Side-chain substitutions in a minibinder against TsaB

The target is the tRNA threonylcarbamoyladenosine biosynthesis protein TsaB from Buchnera aphidicola.

Target sequence: MPNTILTLDTSIDFCSIAIYKKNSIYSLSEPCKKTHTKKILPMLQKILFQTKTKLKELNYIAFSKGPGNFTGLRIAASIAQSLSLSLNIPIISISTLAIMAEKAWRKYKKKK

Starting binder sequence: NNLEGANTSEARGIKINSIKIWLAVYKEDIREFIEETGDEEAEELVERARSIEELSYEELDELFRIFLRFRERFRRFLEEAERQ

Predicted complex (target, then binder):
Amino acid sequence: MPNTILTLDTSIDFCSIAIYKKNSIYSLSEPCKKTHTKKILPMLQKILFQTKTKLKELNYIAFSKGPGNFTGLRIAASIAQSLSLSLNIPIISISTLAIMAEKAWRKYKKKK
Amino acid sequence: NNLEGANTSEARGIKINSIKIWLAVYKEDIREFIEETGDEEAEELVERARSIEELSYEELDELFRIFLRFRERFRRFLEEAERQ
């Protein structure tokens, strides 16, 4: 069963978004400063177009803090909450994401 | 799903951004919904969202409640369109 996961990773200087889909990772990263919320929607639309992903295919939103301070984590969390509310897609923690990735990897290796 | 620790200003930003993102993402589908149903709350949401940054906290909370109700009716509308 494929999972399609939208991941946000922000720092003070960069806004990064990624889609994990079918064992592949596609990502976009742009410099940004206090413009994270303005940039995230265009970046989302772009990565969905590039990966030929429909919004309804997204199963989870994950976020992480890039290297840096506490402010980056709050920005990522705020954006993730906004997207979750807009798209009605649940947020998962990074530890949960790692567990799901490990389980998917184990299943994939067993299928030959 | 929400994160603990959001203060009042952060909660305001989340509400504003969720509405703005939703309206932008579903722009054409929302237009079709309104044209087909004449839903007055949906029309109100779109109109008041034009100045969303200028709303008071109380006005935004009211608009956000409208958004949540509309989102549920809109979901059903999209599901019915898919069955066609």

All structures and binding outcomes here are a model's in silico predictions, not measurements.

1. The first candidate makes the substitution R75->F in binder helix 3, where the arginine has no lasting contact with the target. It is disfavored by the calculation, so the starting design remains the baseline. The model cannot place the candidate reliably on the target, which leaves no contacts to explain the result.

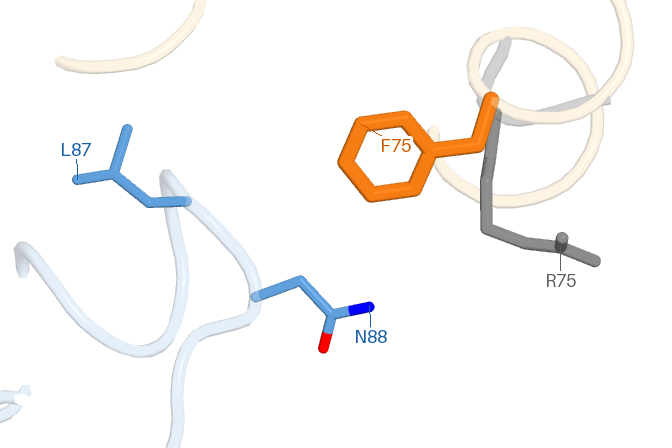
R75->F overlaid on the baseline pose near target L87 and N88, with the old side chain in gray, the new one in orange and target residues in blue. In every panel, a dashed line is a polar contact in that particular model; the text counts only contacts that most of the models share.

2. N1->L + S18->N changes a loop residue with no steady target contact and a helix 1 serine that rests against target S82 and L85, its backbone hydrogen-bonded to target S86. The calculation strongly disfavors the pair, and no dependable binding geometry emerges. The larger asparagine may crowd a close approach between helices, although the two substitutions are not separated.

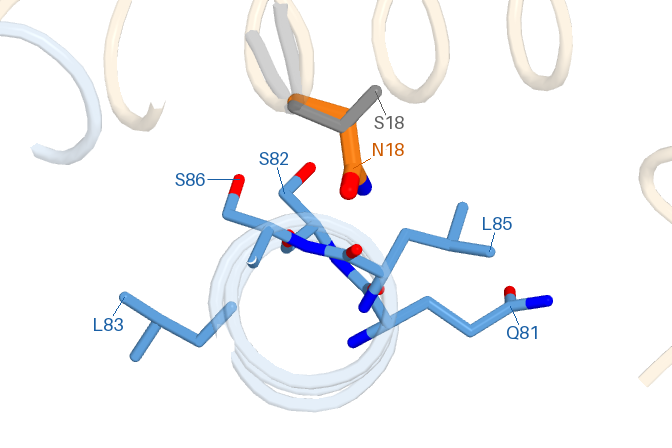
S18->N overlaid on the baseline pose beside target S82, L85 and S86.

3. In L3->F + E10->R, the original loop leucine grazes target Q81, and the helix 1 glutamate forms a salt bridge with target R74. This candidate is disfavored, and its placement is uncertain. Repulsion between two arginines is a plausible cause, but the new phenylalanine could also contribute.

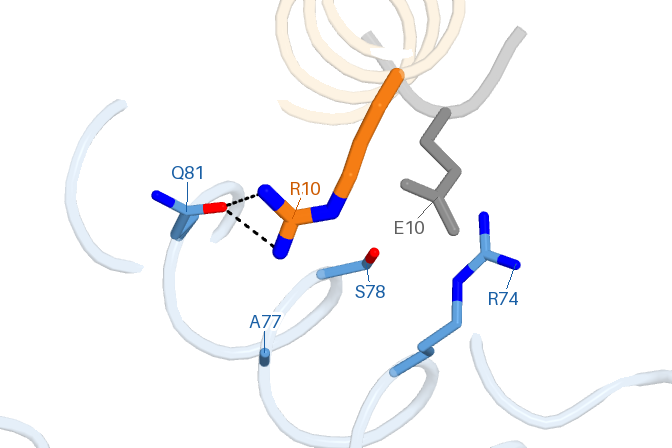
E10->R with target R74, A77, S78 and Q81.

4. V25->L lengthens a helix 1 side chain that lies against target L55. The calculation strongly favors it, and it becomes the baseline. The leucine reaches target L41 and L44 as well as L55, while binder N2 gains a hydrogen bond to target S84. One extra carbon probably lets the side chain fill a hydrophobic patch whose edge is all that valine can reach.

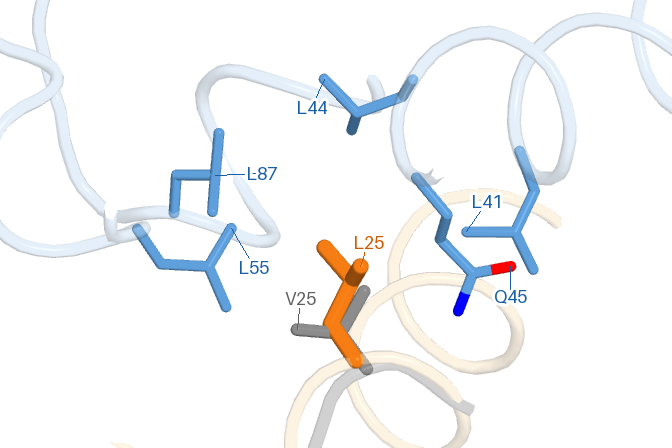
V25->L among target L41, L44 and L55.

5. F67->I replaces a helix 3 ring that only brushes target L85 and S86. The substitution is strongly disfavored, and the model finds no convincing complex. Such light contacts do not explain so large an effect; the phenylalanine may instead support the packing of the binder's own helices.

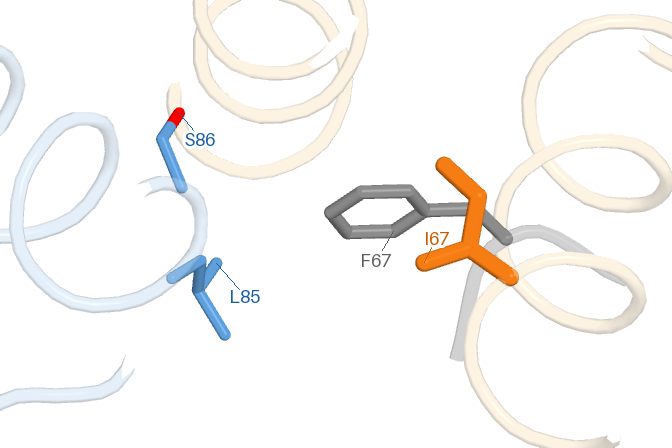
F67->I overlaid on the baseline pose near target L85 and S86.

6. The next candidate is S9->P + R75->F. Binder S9, in helix 1, makes no persistent target contact, and R75 now lightly touches target N88. Favored by the calculation, the pair joins the baseline. P9 still has no steady partner, but F75 settles against target L87 and N88. Binder Y26 gains contact with target L87, and binder F67 and R71 with target L85, while binder N2 loses its hydrogen bonds to target Q81 and S84. An aromatic ring plausibly suits the nonpolar L87. However, R75->F alone is disfavored in the starting design, so the gain may depend on binder P9, L25 or both.

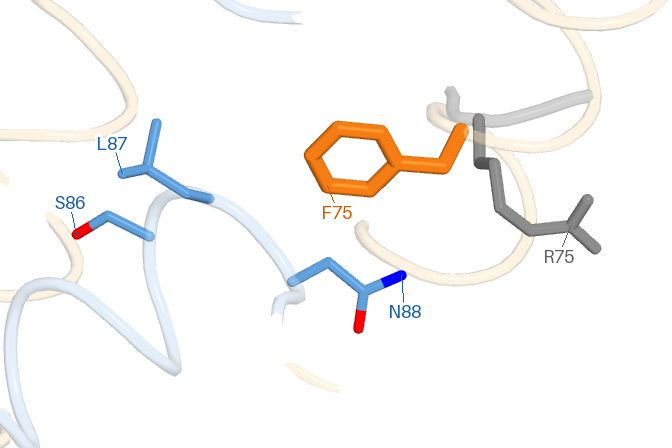
R75->F with target S86, L87 and N88.

7. W22->H puts a smaller, more polar ring in helix 1, where tryptophan leans on target S86. The calculation favors the histidine, which is carried forward. It keeps that contact and adds two hydrogen bonds with S86, one through its own backbone and one to the serine's backbone, although binder F67 and R71 no longer pack against target L85. A compact ring probably fits more easily beside this small polar residue.

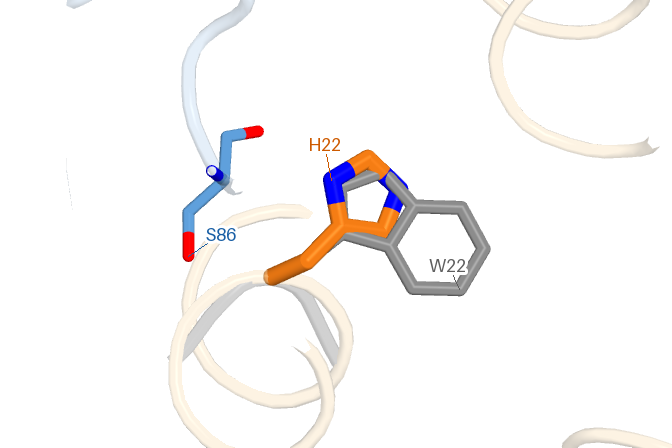
W22->H beside target S86.

8. H22->R exchanges that histidine, with its packing and hydrogen bonds at target S86, for a long, positively charged side chain. This candidate is strongly disfavored. No reliable bound arrangement is predicted, so it is only an inference that arginine's reach or charge is a poor match for the site.

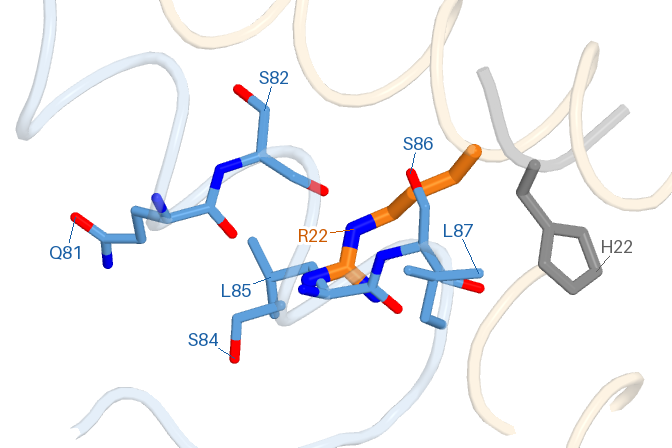
H22->R overlaid on the baseline pose near target L85, S86 and L87.

9. E82->Q removes the charge from a helix 3 glutamate that forms a salt bridge with target K56. The calculation is essentially indifferent, and the baseline keeps E82. The glutamine makes only glancing contact with the lysine, and binder H22 loses its backbone hydrogen bond to target S86. Neither that bond nor the salt bridge seems to add much to predicted binding.

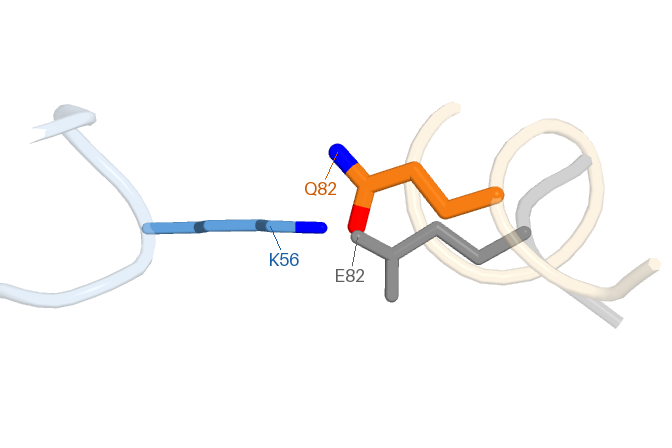
E82->Q beside target K56.

10. N17->L + H22->F alters two helix 1 residues: an asparagine that touches target T37 and the histidine bonded to target S86. The pair is neither favored nor disfavored, and the baseline stands. Binder L17 contacts target T37 and S82, F22 rests on target S86 without hydrogen bonds, and binder F67 regains target L85. Added packing may offset the lost bonds, or ring size may matter more than polarity at binder position 22; the pair cannot distinguish these readings.

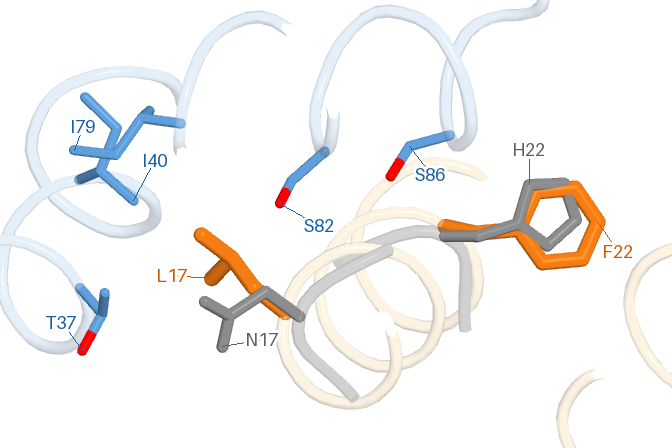
N17->L + H22->F with target T37, S82 and S86.

11. L25->I moves the branch point of the side chain that contacts target L41, L44 and L55. The calculation disfavors the isomer. Of those three partners it retains only L41, and the backbone hydrogen bond from binder H22 to target S86 disappears. Like valine, isoleucine branches next to the backbone, which probably keeps it from spreading across the patch.

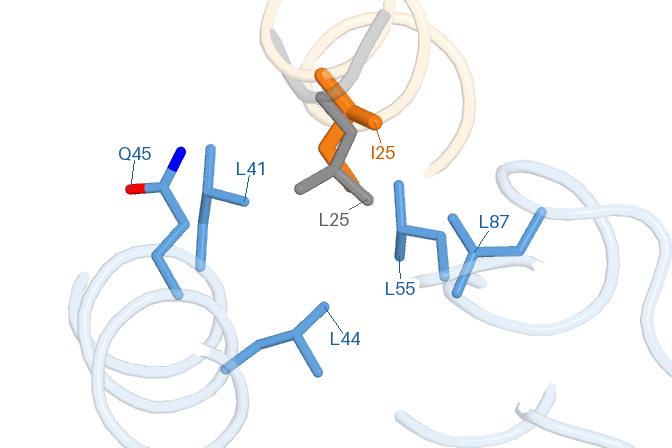
L25->I among target L41, L44 and L55.

12. I14->K introduces a charge in helix 1, where isoleucine sits against target S78 and Q81. The candidate is disfavored. Lysine keeps both contacts and adds a hydrogen bond to Q81, while binder H22 loses its backbone bond to target S86. The new bond may not repay the cost of giving up isoleucine's fit and partly shielding a charge from water.

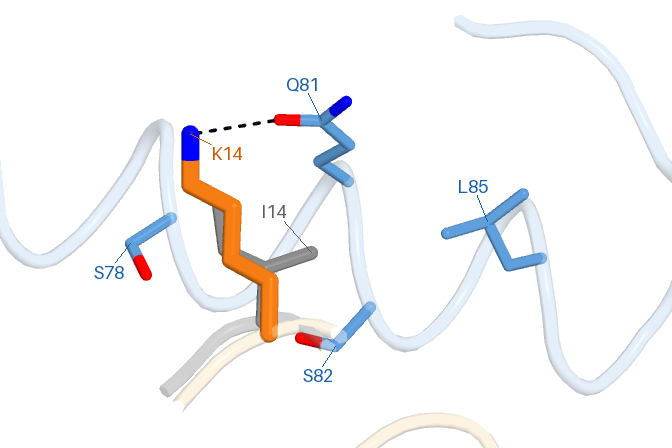
I14->K with target S78, Q81, S82 and L85.

13. S18->Y places a large ring where the binder's serine meets target S82, L85 and S86. The calculation strongly disfavors it and yields no trustworthy placement. Together with candidate 2, this single substitution suggests that there is room here only for a small side chain.

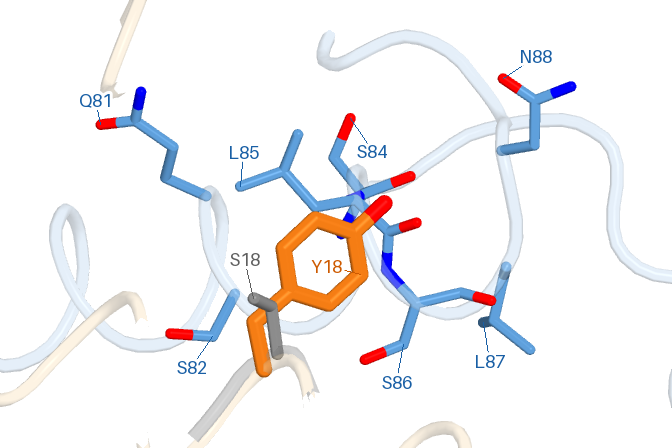
S18->Y overlaid on the baseline pose near target S82, L85 and S86.

14. F75->Y adds a hydroxyl to the binder ring that lies against target L87 and N88. Tyrosine is disfavored by the calculation. It keeps N88 and hydrogen-bonds to the backbone of target S86, but the L87 contact is lost, as is the backbone bond of binder H22. Satisfying the hydroxyl may draw the ring away from its hydrophobic partner.

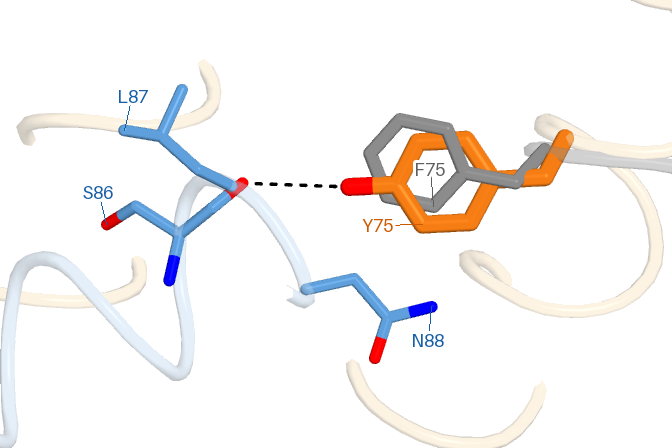
F75->Y with target S86, L87 and N88.

15. I14->L changes the shape of the binder side chain on target S78 and Q81 while keeping it nonpolar. The calculation disfavors this candidate. Leucine touches both residues and also target S82, but the salt bridge between binder E10 and target R74 breaks. Since lysine also falls short here, isoleucine's particular shape may help seat this part of helix 1.

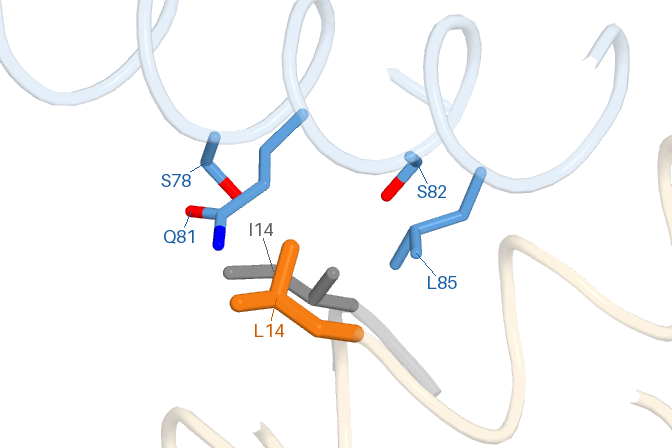
I14->L with target S78, Q81, S82 and L85.

16. With L25->R, a charged residue replaces the binder leucine nestled among target L41, L44 and L55. The substitution is strongly disfavored. Arginine leaves all three and lies against target L87. Binder Y26 and R71 lose their packing against target L55 and N88, respectively, and binder H22 loses its backbone bond. The leucine patch offers no partner for a charge, and the mismatch appears to disturb the wider interface.

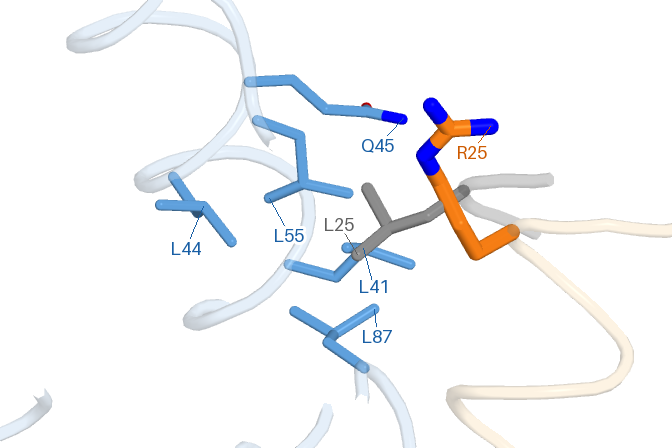
L25->R with target L41, L44, L55 and L87.

17. L68->G + F75->Q changes two helix 3 residues: a leucine that skims target L85 and the phenylalanine on target L87 and N88. The calculation strongly disfavors the combination. G68 has no stable target contact, and Q75 only grazes N88. Binder L25 gains target L87, but binder R71 loses its packing against N88 and H22 its backbone bond. The missing ring and glycine's tendency to destabilize helices could each contribute.

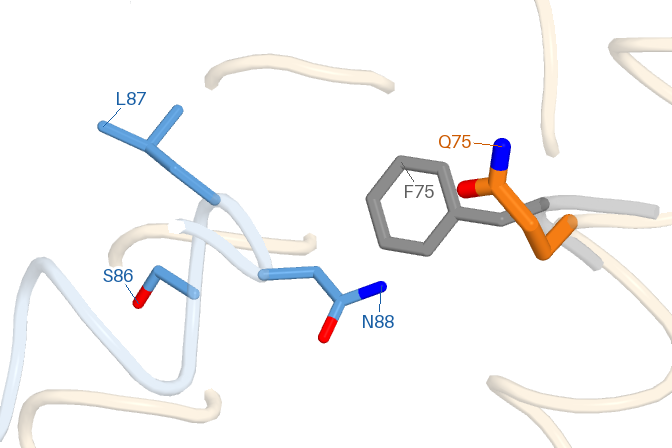
F75->Q with target S86, L87 and N88.

The best design overall is candidate 7, which carries S9->P + W22->H + V25->L + R75->F. The calculation strongly favors it over the starting design and predicts its interface with confidence.

Final binder sequence: NNLEGANTPEARGIKINSIKIHLALYKEDIREFIEETGDEEAEELVERARSIEELSYEELDELFRIFLRFRERFFRFLEEAERQ

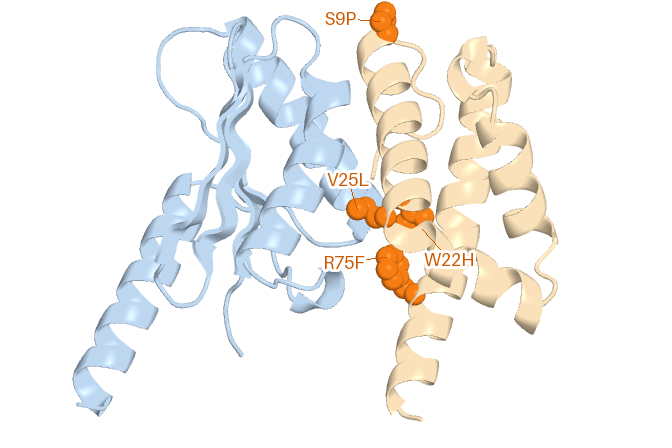
The final complex, with the target in pale blue, the binder in pale orange and the side chains that differ from the start as orange spheres.

Against this target, the predictions favor closely fitted side chains along binder helix 1. The clearest preference is for leucine at position 25, spanning target L41, L44 and L55. Binder position 18 calls for a small residue such as serine, position 14 for isoleucine, and position 22 for a compact ring beside target S86: histidine, or perhaps phenylalanine, which is tested only alongside N17->L. Binder E10 is probably worth keeping opposite target R74. Binder N17, I21 and Y26 supply further packing, though none is varied alone.

On helix 3, the predictions favor phenylalanine over tyrosine at position 75, against target L87 and N88, in a binder that also carries P9 and L25. They also favor keeping binder F67 despite its sparse target contacts. Binder F64 and R71 engage target L85 but are untested, while the charge on binder E82 appears dispensable.

The changes to avoid are bulk at binder position 18, positive charge at 14, 22 or 25, and branching next to the backbone at 25. Charge reversal at 10 and glycine at 68 are also suspect, although each appears only in a pair. At positions 14 and 75, an added hydrogen bond does not make up, in predicted binding, for the loss of a well-fitted nonpolar side chain.